An arginine on the last helix of a glutaredoxin domain-containing protein, from an unclassified Autographiviridae phage, stood out at this binding site: an antibody Fv met it with both aromatic rings and a carboxylate. All structures and changes in binding described here were computed, and none was measured at the bench.

Target sequence: MNVFTVITSDSCGWCHKAMDLLKDAGLDYRIIPIGNKPWLKTTLSMADISTVPQVFRPDGELIGGYEQLRVYLGRH

Starting Fv: VH: QVQLQQWGAGLLKPSETLSLTCAVYGGSSSSYFDSWIRQPPGKGLEWIGEITRRGSTVYNPSLKSRVTISVDTSKNQFSLKLSSVTAADTAVYYCARTEFKIRKFEEQNWGQGTLVTVSS VL: DVVMTQSPLSLPVTPGEPASISCRSSQSLLYSDGKYVLDWYLQKPGQSPQLLIYLASKRASGVPDRFSGSGSGTDFTLKISRVEAEDVGVYYCMQALKFPFTFGQGTKVEIK

Here is the predicted structure of the unmutated complex.
């Protein structure tokens, strides 16, 4: 499936901006709220990632946050 | 053929609010970033910020306390407001639309520019 | 902010001769896909800026092949293989990797 993944938190303005950007590009995405998922927070921390949003390509490669997504979309 | 037309008042007094509008004609409307850039007379270019179709903004931190970029998608227009102007805000202001297409290169089109003079 | 520094700031040229403009960034412009997010613009006299080169080396639509871009890391170059009269104006490099997007100071190219 050609579905992006967005790791989000509650009340995250940049997360909403990232999702809007994916919508504008016509890209399907799913959301994984980090909320009360300590395993996910720990996993991201092990990869030295401490912020949301985090956007992944359908193949699992990390794009990053909004800034990296902005660059990713404008370069194809 | 995509064309951008911009308008707004070109002469302001200090402390007034700069207000410019940019309309986009022709071309695709599905995926783009709309931006404002300014150029003081005889000087270089400064990126002010951008807005998406859904209203998401990113502003240059140097201006963000005074700048608002807005969109009206029903008219295919976007606007710039810059509050509390001073002589340092005298510049030609440009609007631009950058269309992005997955698996194709970017296309970018600029408005004609509007000189805004802030009297001292 | 990423600071972009151009040289020279003024470049008088003779038609038919090559020209070269340098741009340096205060930090690497490398994106994770191995490409450099560096654009070149030309602002002809009395006109709005127009995109010439994107991703350091790719020509925008309609740009003649006498324009070429190269470079990596923090050092980038725009070359015009044979300058023509319509090439006069101010050339700007710009980085679009990190907010805010920033321009170099400009290089004024004029016929001597």

Residues marked HC or LC belong to the antibody's heavy or light chain, numbered sequentially along each, and unmarked residues belong to the target. The arginine, Arg70, formed a salt bridge with HC Glu50 and packed against HC Phe33, LC Phe99 and LC Phe101. CDR-H2 lay along the helix carrying Lys17, Asp20 and Asp24, while CDR-L1 and CDR-L2 reached Arg75 in the C-terminal tail. Each candidate was built from the incumbent, the best design so far, and compared with it.

## LC position 99

Serine in place of LC Phe99, in CDR-L3, gave much lower predicted affinity. The phenylalanine had packed against Tyr66, Glu67 and Arg70 and made a backbone hydrogen bond to Glu67. With serine, the complex could not be modelled with confidence, so the new contacts were unknown. A small polar side chain probably could not cover the surface the ring had buried. The starting design remained the incumbent.

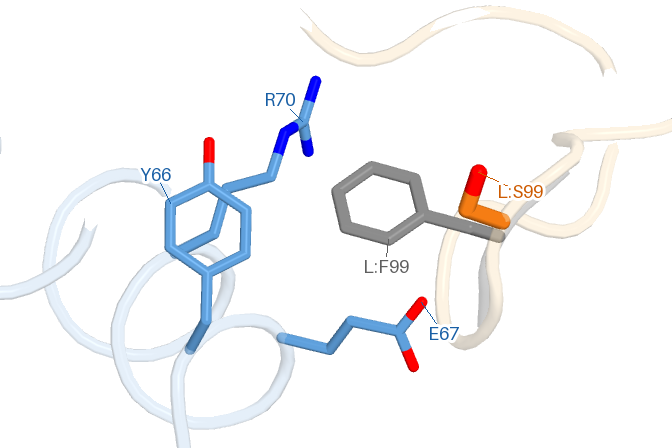
Serine in place of LC Phe99 beside Tyr66, Glu67 and Arg70, with the old side chain gray, the new one orange and target residues blue. Dashes in these pictures mark polar contacts in a single prediction; the discussion ignores those that don't recur across predictions.

## HC position 98

With serine in place of HC Thr98, predicted affinity was higher, and the candidate became the incumbent. Neither residue, at the base of CDR-H3, touched the target consistently, so the contacts did not explain the gain. Removing threonine's methyl group may have let the loop settle differently.

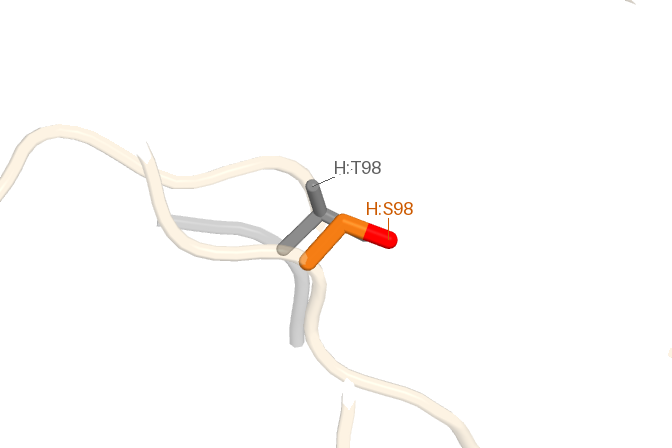
Serine in place of HC Thr98, with no target residue near enough to be drawn.

## HC position 103

Asparagine in place of HC Arg103 lowered predicted affinity. In the incumbent, this CDR-H3 arginine had hydrogen-bonded to Tyr72, packed against Tyr72, Leu73 and His76, and formed a backbone-to-backbone hydrogen bond with His76. Asparagine kept only the bond to Tyr72. Although LC Asp33 gained a hydrogen bond to His76 and LC Val37 met Val71, the shorter side chain seemingly gave up too much packing. The arginine stayed.

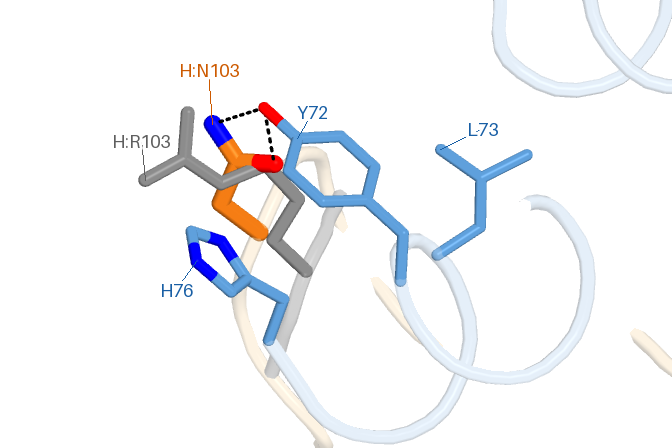
Asparagine in place of HC Arg103, near Tyr72, Leu73 and His76.

## HC position 53 and LC position 97

Glycine in place of HC Arg53, together with methionine in place of LC Leu97, left predicted affinity about the same. The CDR-H2 arginine had formed a salt bridge with Asp24, which glycine only grazed. In CDR-L3, leucine had brushed Glu67 and Val71, and methionine brushed Glu67 alone. New packing elsewhere, including LC Phe99 on Trp14, may have offset the lost bridge, or the bridge may have contributed little. Neither replacement was kept.

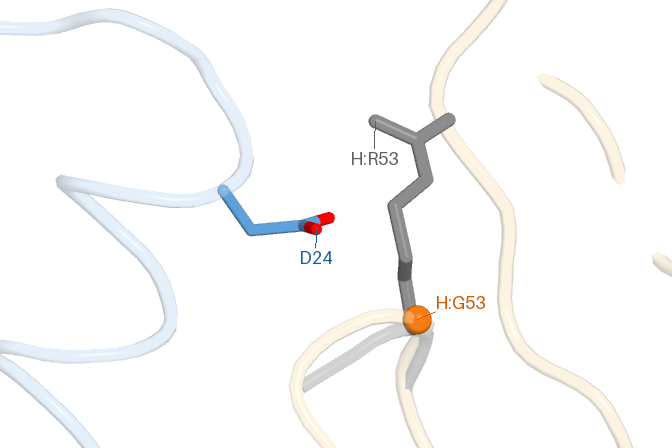
Glycine in place of HC Arg53, beside Asp24.

## HC position 102

Valine in place of HC Ile102 made no appreciable difference to predicted affinity. The CDR-H3 isoleucine had only skimmed Ala25 and Leu27, and valine made no lasting contact. In this pose there was apparently little to lose by removing one carbon, and the incumbent stood.

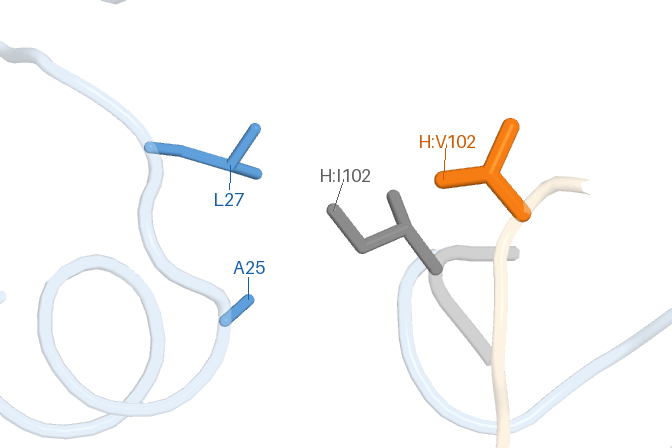
Valine in place of HC Ile102, near Ala25 and Leu27.

## LC position 39

Predicted affinity was lower with tyrosine in place of LC Asp39, at the end of CDR-L1. The aspartate had formed a salt bridge with Arg75, whereas tyrosine found no consistent partner on the target. LC Asp33 paired with Arg75 instead, and HC Arg103 lost its packing on Tyr72. The missing charge, the added bulk or both could have been responsible. The candidate was dropped.

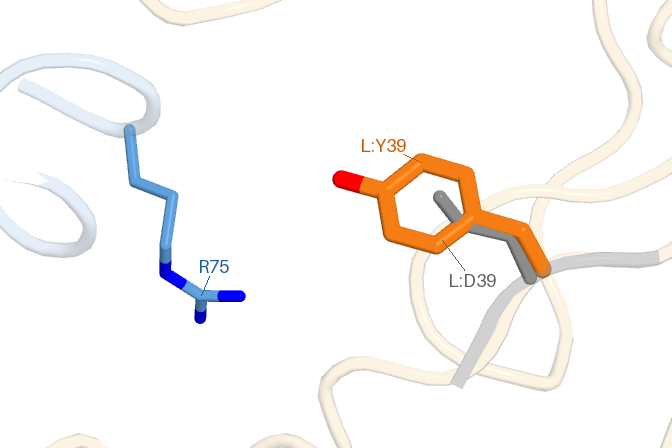
Tyrosine in place of LC Asp39, near Arg75.

## HC position 56 and LC position 55

Phenylalanines in place of both HC Ser56 and LC Leu55 sent predicted affinity far below the incumbent's. The CDR-H2 serine had packed on Lys17 and hydrogen-bonded to Asp20, and the CDR-L2 leucine had packed on Arg75. No reliable pose emerged for the candidate. Phenylalanine could not have supplied serine's hydroxyl, and either ring might have crowded the interface, but the two effects could not be separated. Both replacements were discarded.

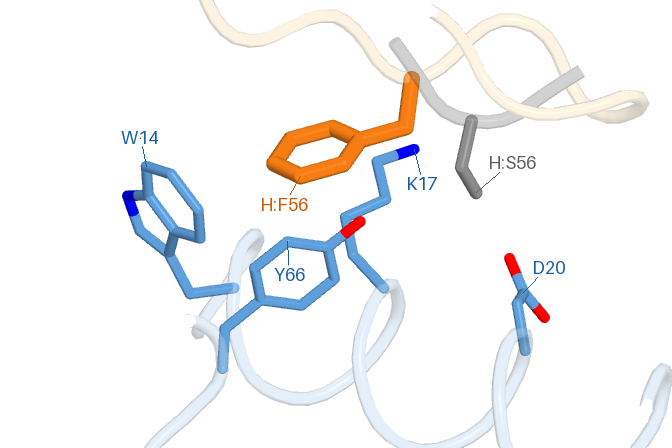
Phenylalanine in place of HC Ser56, with Trp14, Lys17, Asp20 and Tyr66.

## LC position 39 again

Tryptophan in place of LC Asp39 made predicted affinity much lower. The salt bridge to Arg75 disappeared, and the indole only brushed Gly74. As with tyrosine, LC Asp33 took up Arg75 and HC Arg103 stopped packing on Tyr72. Both aromatics removed the charge and the larger fared worse, which suggested that crowding added to the cost. The aspartate was retained.

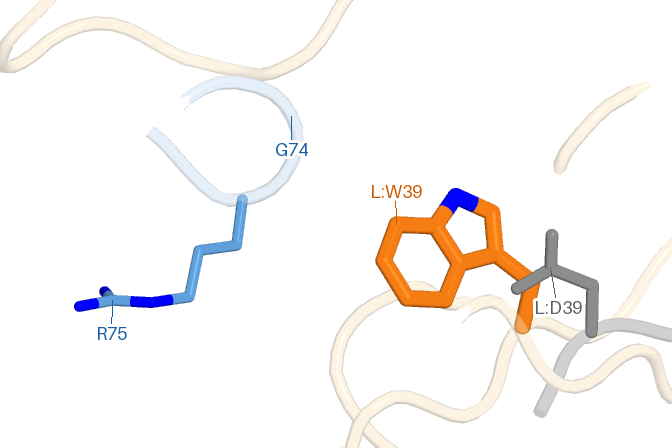
Tryptophan in place of LC Asp39, near Gly74 and Arg75.

## HC positions 99 and 108

Proline in place of HC Glu99 and glutamate in place of HC Gln108, both in CDR-H3, together raised predicted affinity. Position 99 had no regular target contact before or after. HC Gln108 had none either, but the glutamate formed a salt bridge with Arg75. Elsewhere, HC Phe100 gained packing on Leu21 and HC Arg54 bridged to Asp20, while HC Arg103 and LC Tyr31 lost packing on Tyr72. The new charge pair and a loop stiffened by proline were both plausible causes, and neither was tested alone. This candidate became the incumbent.

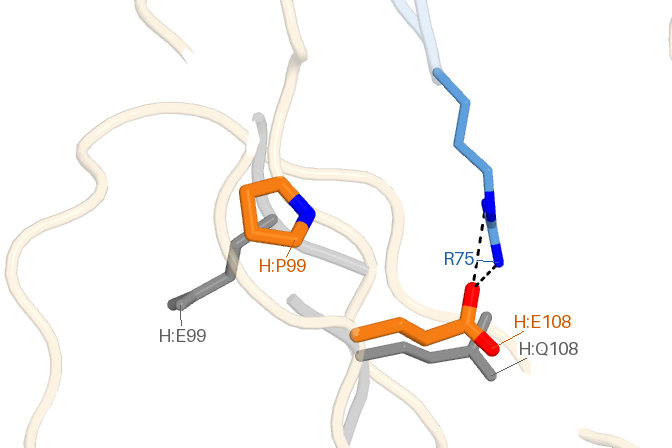
Glutamate in place of HC Gln108 and proline in place of HC Glu99, shown with Arg75.

## HC positions 101 and 102

Glutamate in place of HC Lys101, combined with valine in place of HC Ile102, gave lower predicted affinity. The lysine's backbone had hydrogen-bonded to that of Leu73, and the isoleucine had by then come to pack on Leu73. Glutamate made no persistent contact and valine only grazed His76, so both links to Leu73 were gone. Valine had been neutral earlier, but before this packing existed, so the charge reversal could not take all the blame. The incumbent held.

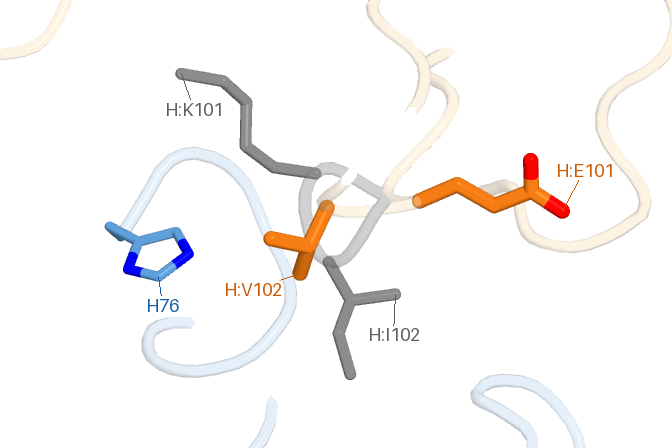
Glutamate in place of HC Lys101 and valine in place of HC Ile102 near His76, with the old binder superimposed on the new pose.

## HC positions 52 and 101

For arginine in place of HC Thr52 with isoleucine in place of HC Lys101, predicted affinity was far lower. The CDR-H2 threonine had only lightly touched Leu21 and Asp24. Arginine packed on both, formed a salt bridge with Asp24, and hydrogen-bonded to Tyr66 and the Lys17 backbone. Isoleucine preserved the backbone bond to Leu73 and added packing on Leu73 and His76.

These richer contacts did not account for the outcome. HC Arg53 lost its bridge to Asp24 and HC Arg54 switched from Asp20 to Asp24, so a third consecutive arginine may have overloaded the loop with bulk and charge, though the isoleucine could not be cleared. Neither replacement went forward.

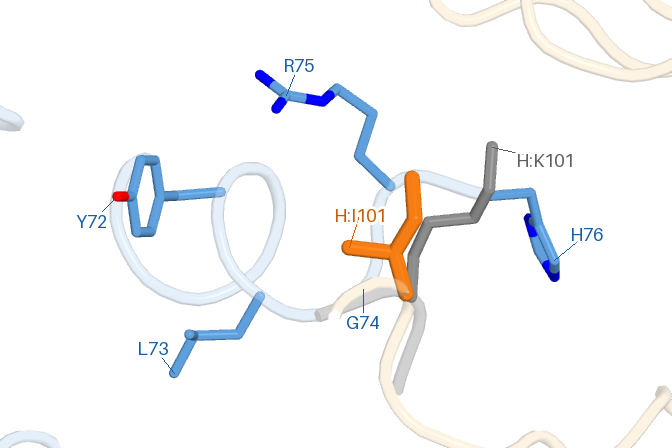
Isoleucine in place of HC Lys101, with Tyr72, Leu73, Gly74, Arg75 and His76.

## HC position 54 and LC position 96

Leucine in place of HC Arg54 and serine in place of LC Ala96 left predicted affinity essentially unchanged. Leucine kept the CDR-H2 arginine's packing on Lys23 and Asp24, while shedding both its salt bridge to Asp20 and its closeness to the positive charge of Lys23. The lost attraction and the relieved repulsion may have cancelled. In CDR-L3, alanine had brushed Val71, and serine brushed Val71 and Arg75. The incumbent stayed.

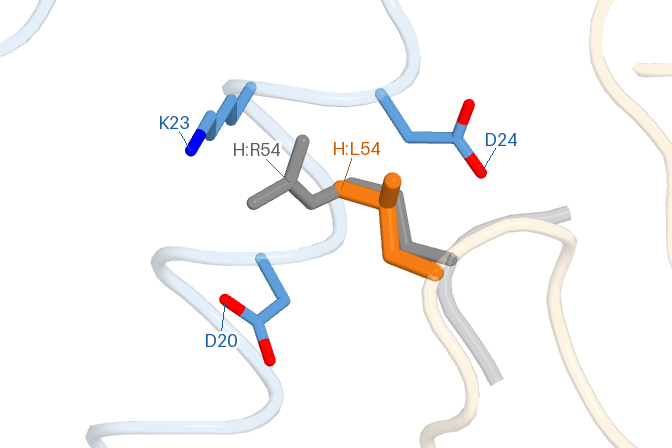
Leucine in place of HC Arg54, beside Asp20, Lys23 and Asp24.

## LC position 99 again

Arginine in place of LC Phe99 lowered predicted affinity sharply. It still packed on Arg70, but brought two positive charges together and lost the contacts with Tyr66 and Glu67. The heavy chain's contacts shifted too, with HC Phe33 leaving Leu21 and HC Thr57 losing its bond to Lys17. Since serine had also fared badly, loss of the ring was the likely common cause, perhaps compounded here by repulsion. The phenylalanine was kept.

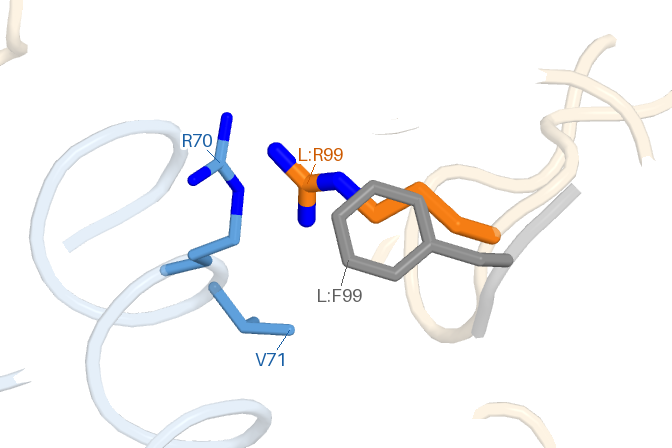
Arginine in place of LC Phe99 near Arg70 and Val71, with the old binder superimposed on the new pose.

## HC position 52 and LC position 55

Isoleucine in place of HC Thr52, paired with histidine in place of LC Leu55, gave higher predicted affinity. Where threonine had skimmed Leu21 and Asp24, isoleucine packed on both and on Asp20. Histidine retained the packing leucine had by then made on His76, and added hydrogen bonds to the backbones of Arg75 and His76. HC Lys101 also engaged Tyr72, while HC Arg53 and HC Arg54 lost their salt bridges to Asp24 and Asp20, respectively.

Isoleucine may have filled space without arginine's length or charge, and histidine offered polar atoms that leucine and phenylalanine lacked. The credit could not be divided, and both entered the new incumbent.

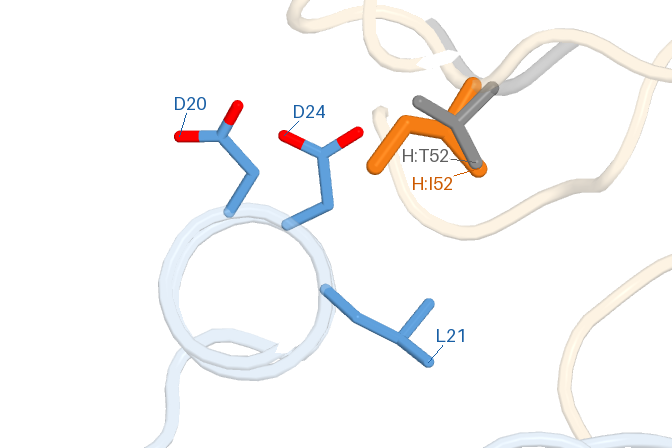
Isoleucine in place of HC Thr52, with Asp20, Leu21 and Asp24.

## HC position 50 and LC position 97

Aspartate in place of HC Glu50 and phenylalanine in place of LC Leu97 resulted in much lower predicted affinity. The shorter CDR-H2 acid kept the salt bridge with Arg70 but no longer packed against it. Phenylalanine, like leucine, touched Val71 only lightly. HC Lys101 lost its hold on Tyr72 and Leu73, although HC Ile102 picked up Leu73. Glutamate's extra reach may have mattered, but the larger LC side chain could equally have disturbed the fit. The candidate was set aside.

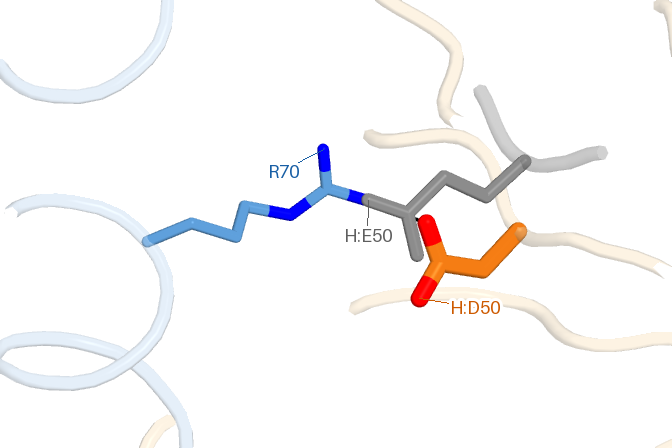
Aspartate in place of HC Glu50, beside Arg70.

## The best design and what the target favored

The last incumbent was the best design, with far higher predicted affinity than the start and a confidently modelled interface. It carried HC Ile52, HC Ser98, HC Pro99, HC Glu108 and LC His55.

Final Fv: VH: QVQLQQWGAGLLKPSETLSLTCAVYGGSSSSYFDSWIRQPPGKGLEWIGEIIRRGSTVYNPSLKSRVTISVDTSKNQFSLKLSSVTAADTAVYYCARSPFKIRKFEEENWGQGTLVTVSS VL: DVVMTQSPLSLPVTPGEPASISCRSSQSLLYSDGKYVLDWYLQKPGQSPQLLIYHASKRASGVPDRFSGSGSGTDFTLKISRVEAEDVGVYYCMQALKFPFTFGQGTKVEIK

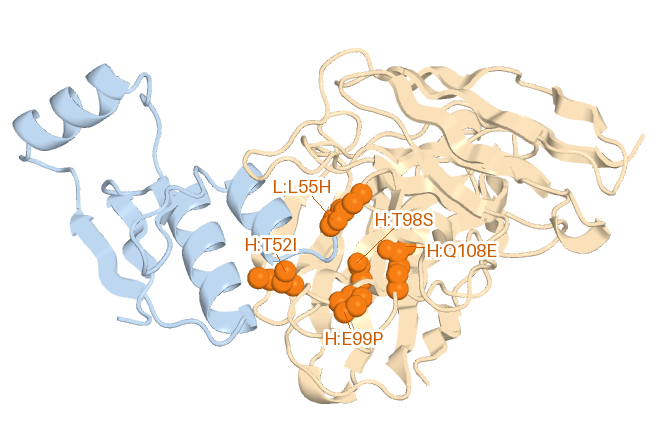
The final complex, with the target pale blue, the binder pale orange and side chains that differ from the start shown as orange spheres.

The predictions favored an aromatic ring at LC 99 against Tyr66, Glu67 and Arg70, the clearest requirement seen. Around Arg70, the best design also kept HC Glu50 and the untested rings of HC Phe33 and LC Phe101. At Leu21 it placed hydrophobic side chains, HC Ile52 and HC Phe100, with small, polar HC Ser56 beside Asp20. The salt bridges from HC 53 and HC 54 appeared more dispensable.

Toward the C-terminus, the favored designs combined packing with hydrogen bonds to the target's backbone, finally through HC Lys101 and LC His55. They also retained long HC Arg103 and the acids LC Asp39 and HC Glu108, although none of these held a steady contact in the final model.

The predictions argued against small polar or positive residues at LC 99, aromatics at LC 39 and asparagine at HC 103. Arginine at HC 52, aspartate at HC 50, phenylalanine at HC 56 or LC 55, and glutamate or isoleucine at HC 101 were also suspect, though each was tried only alongside another replacement.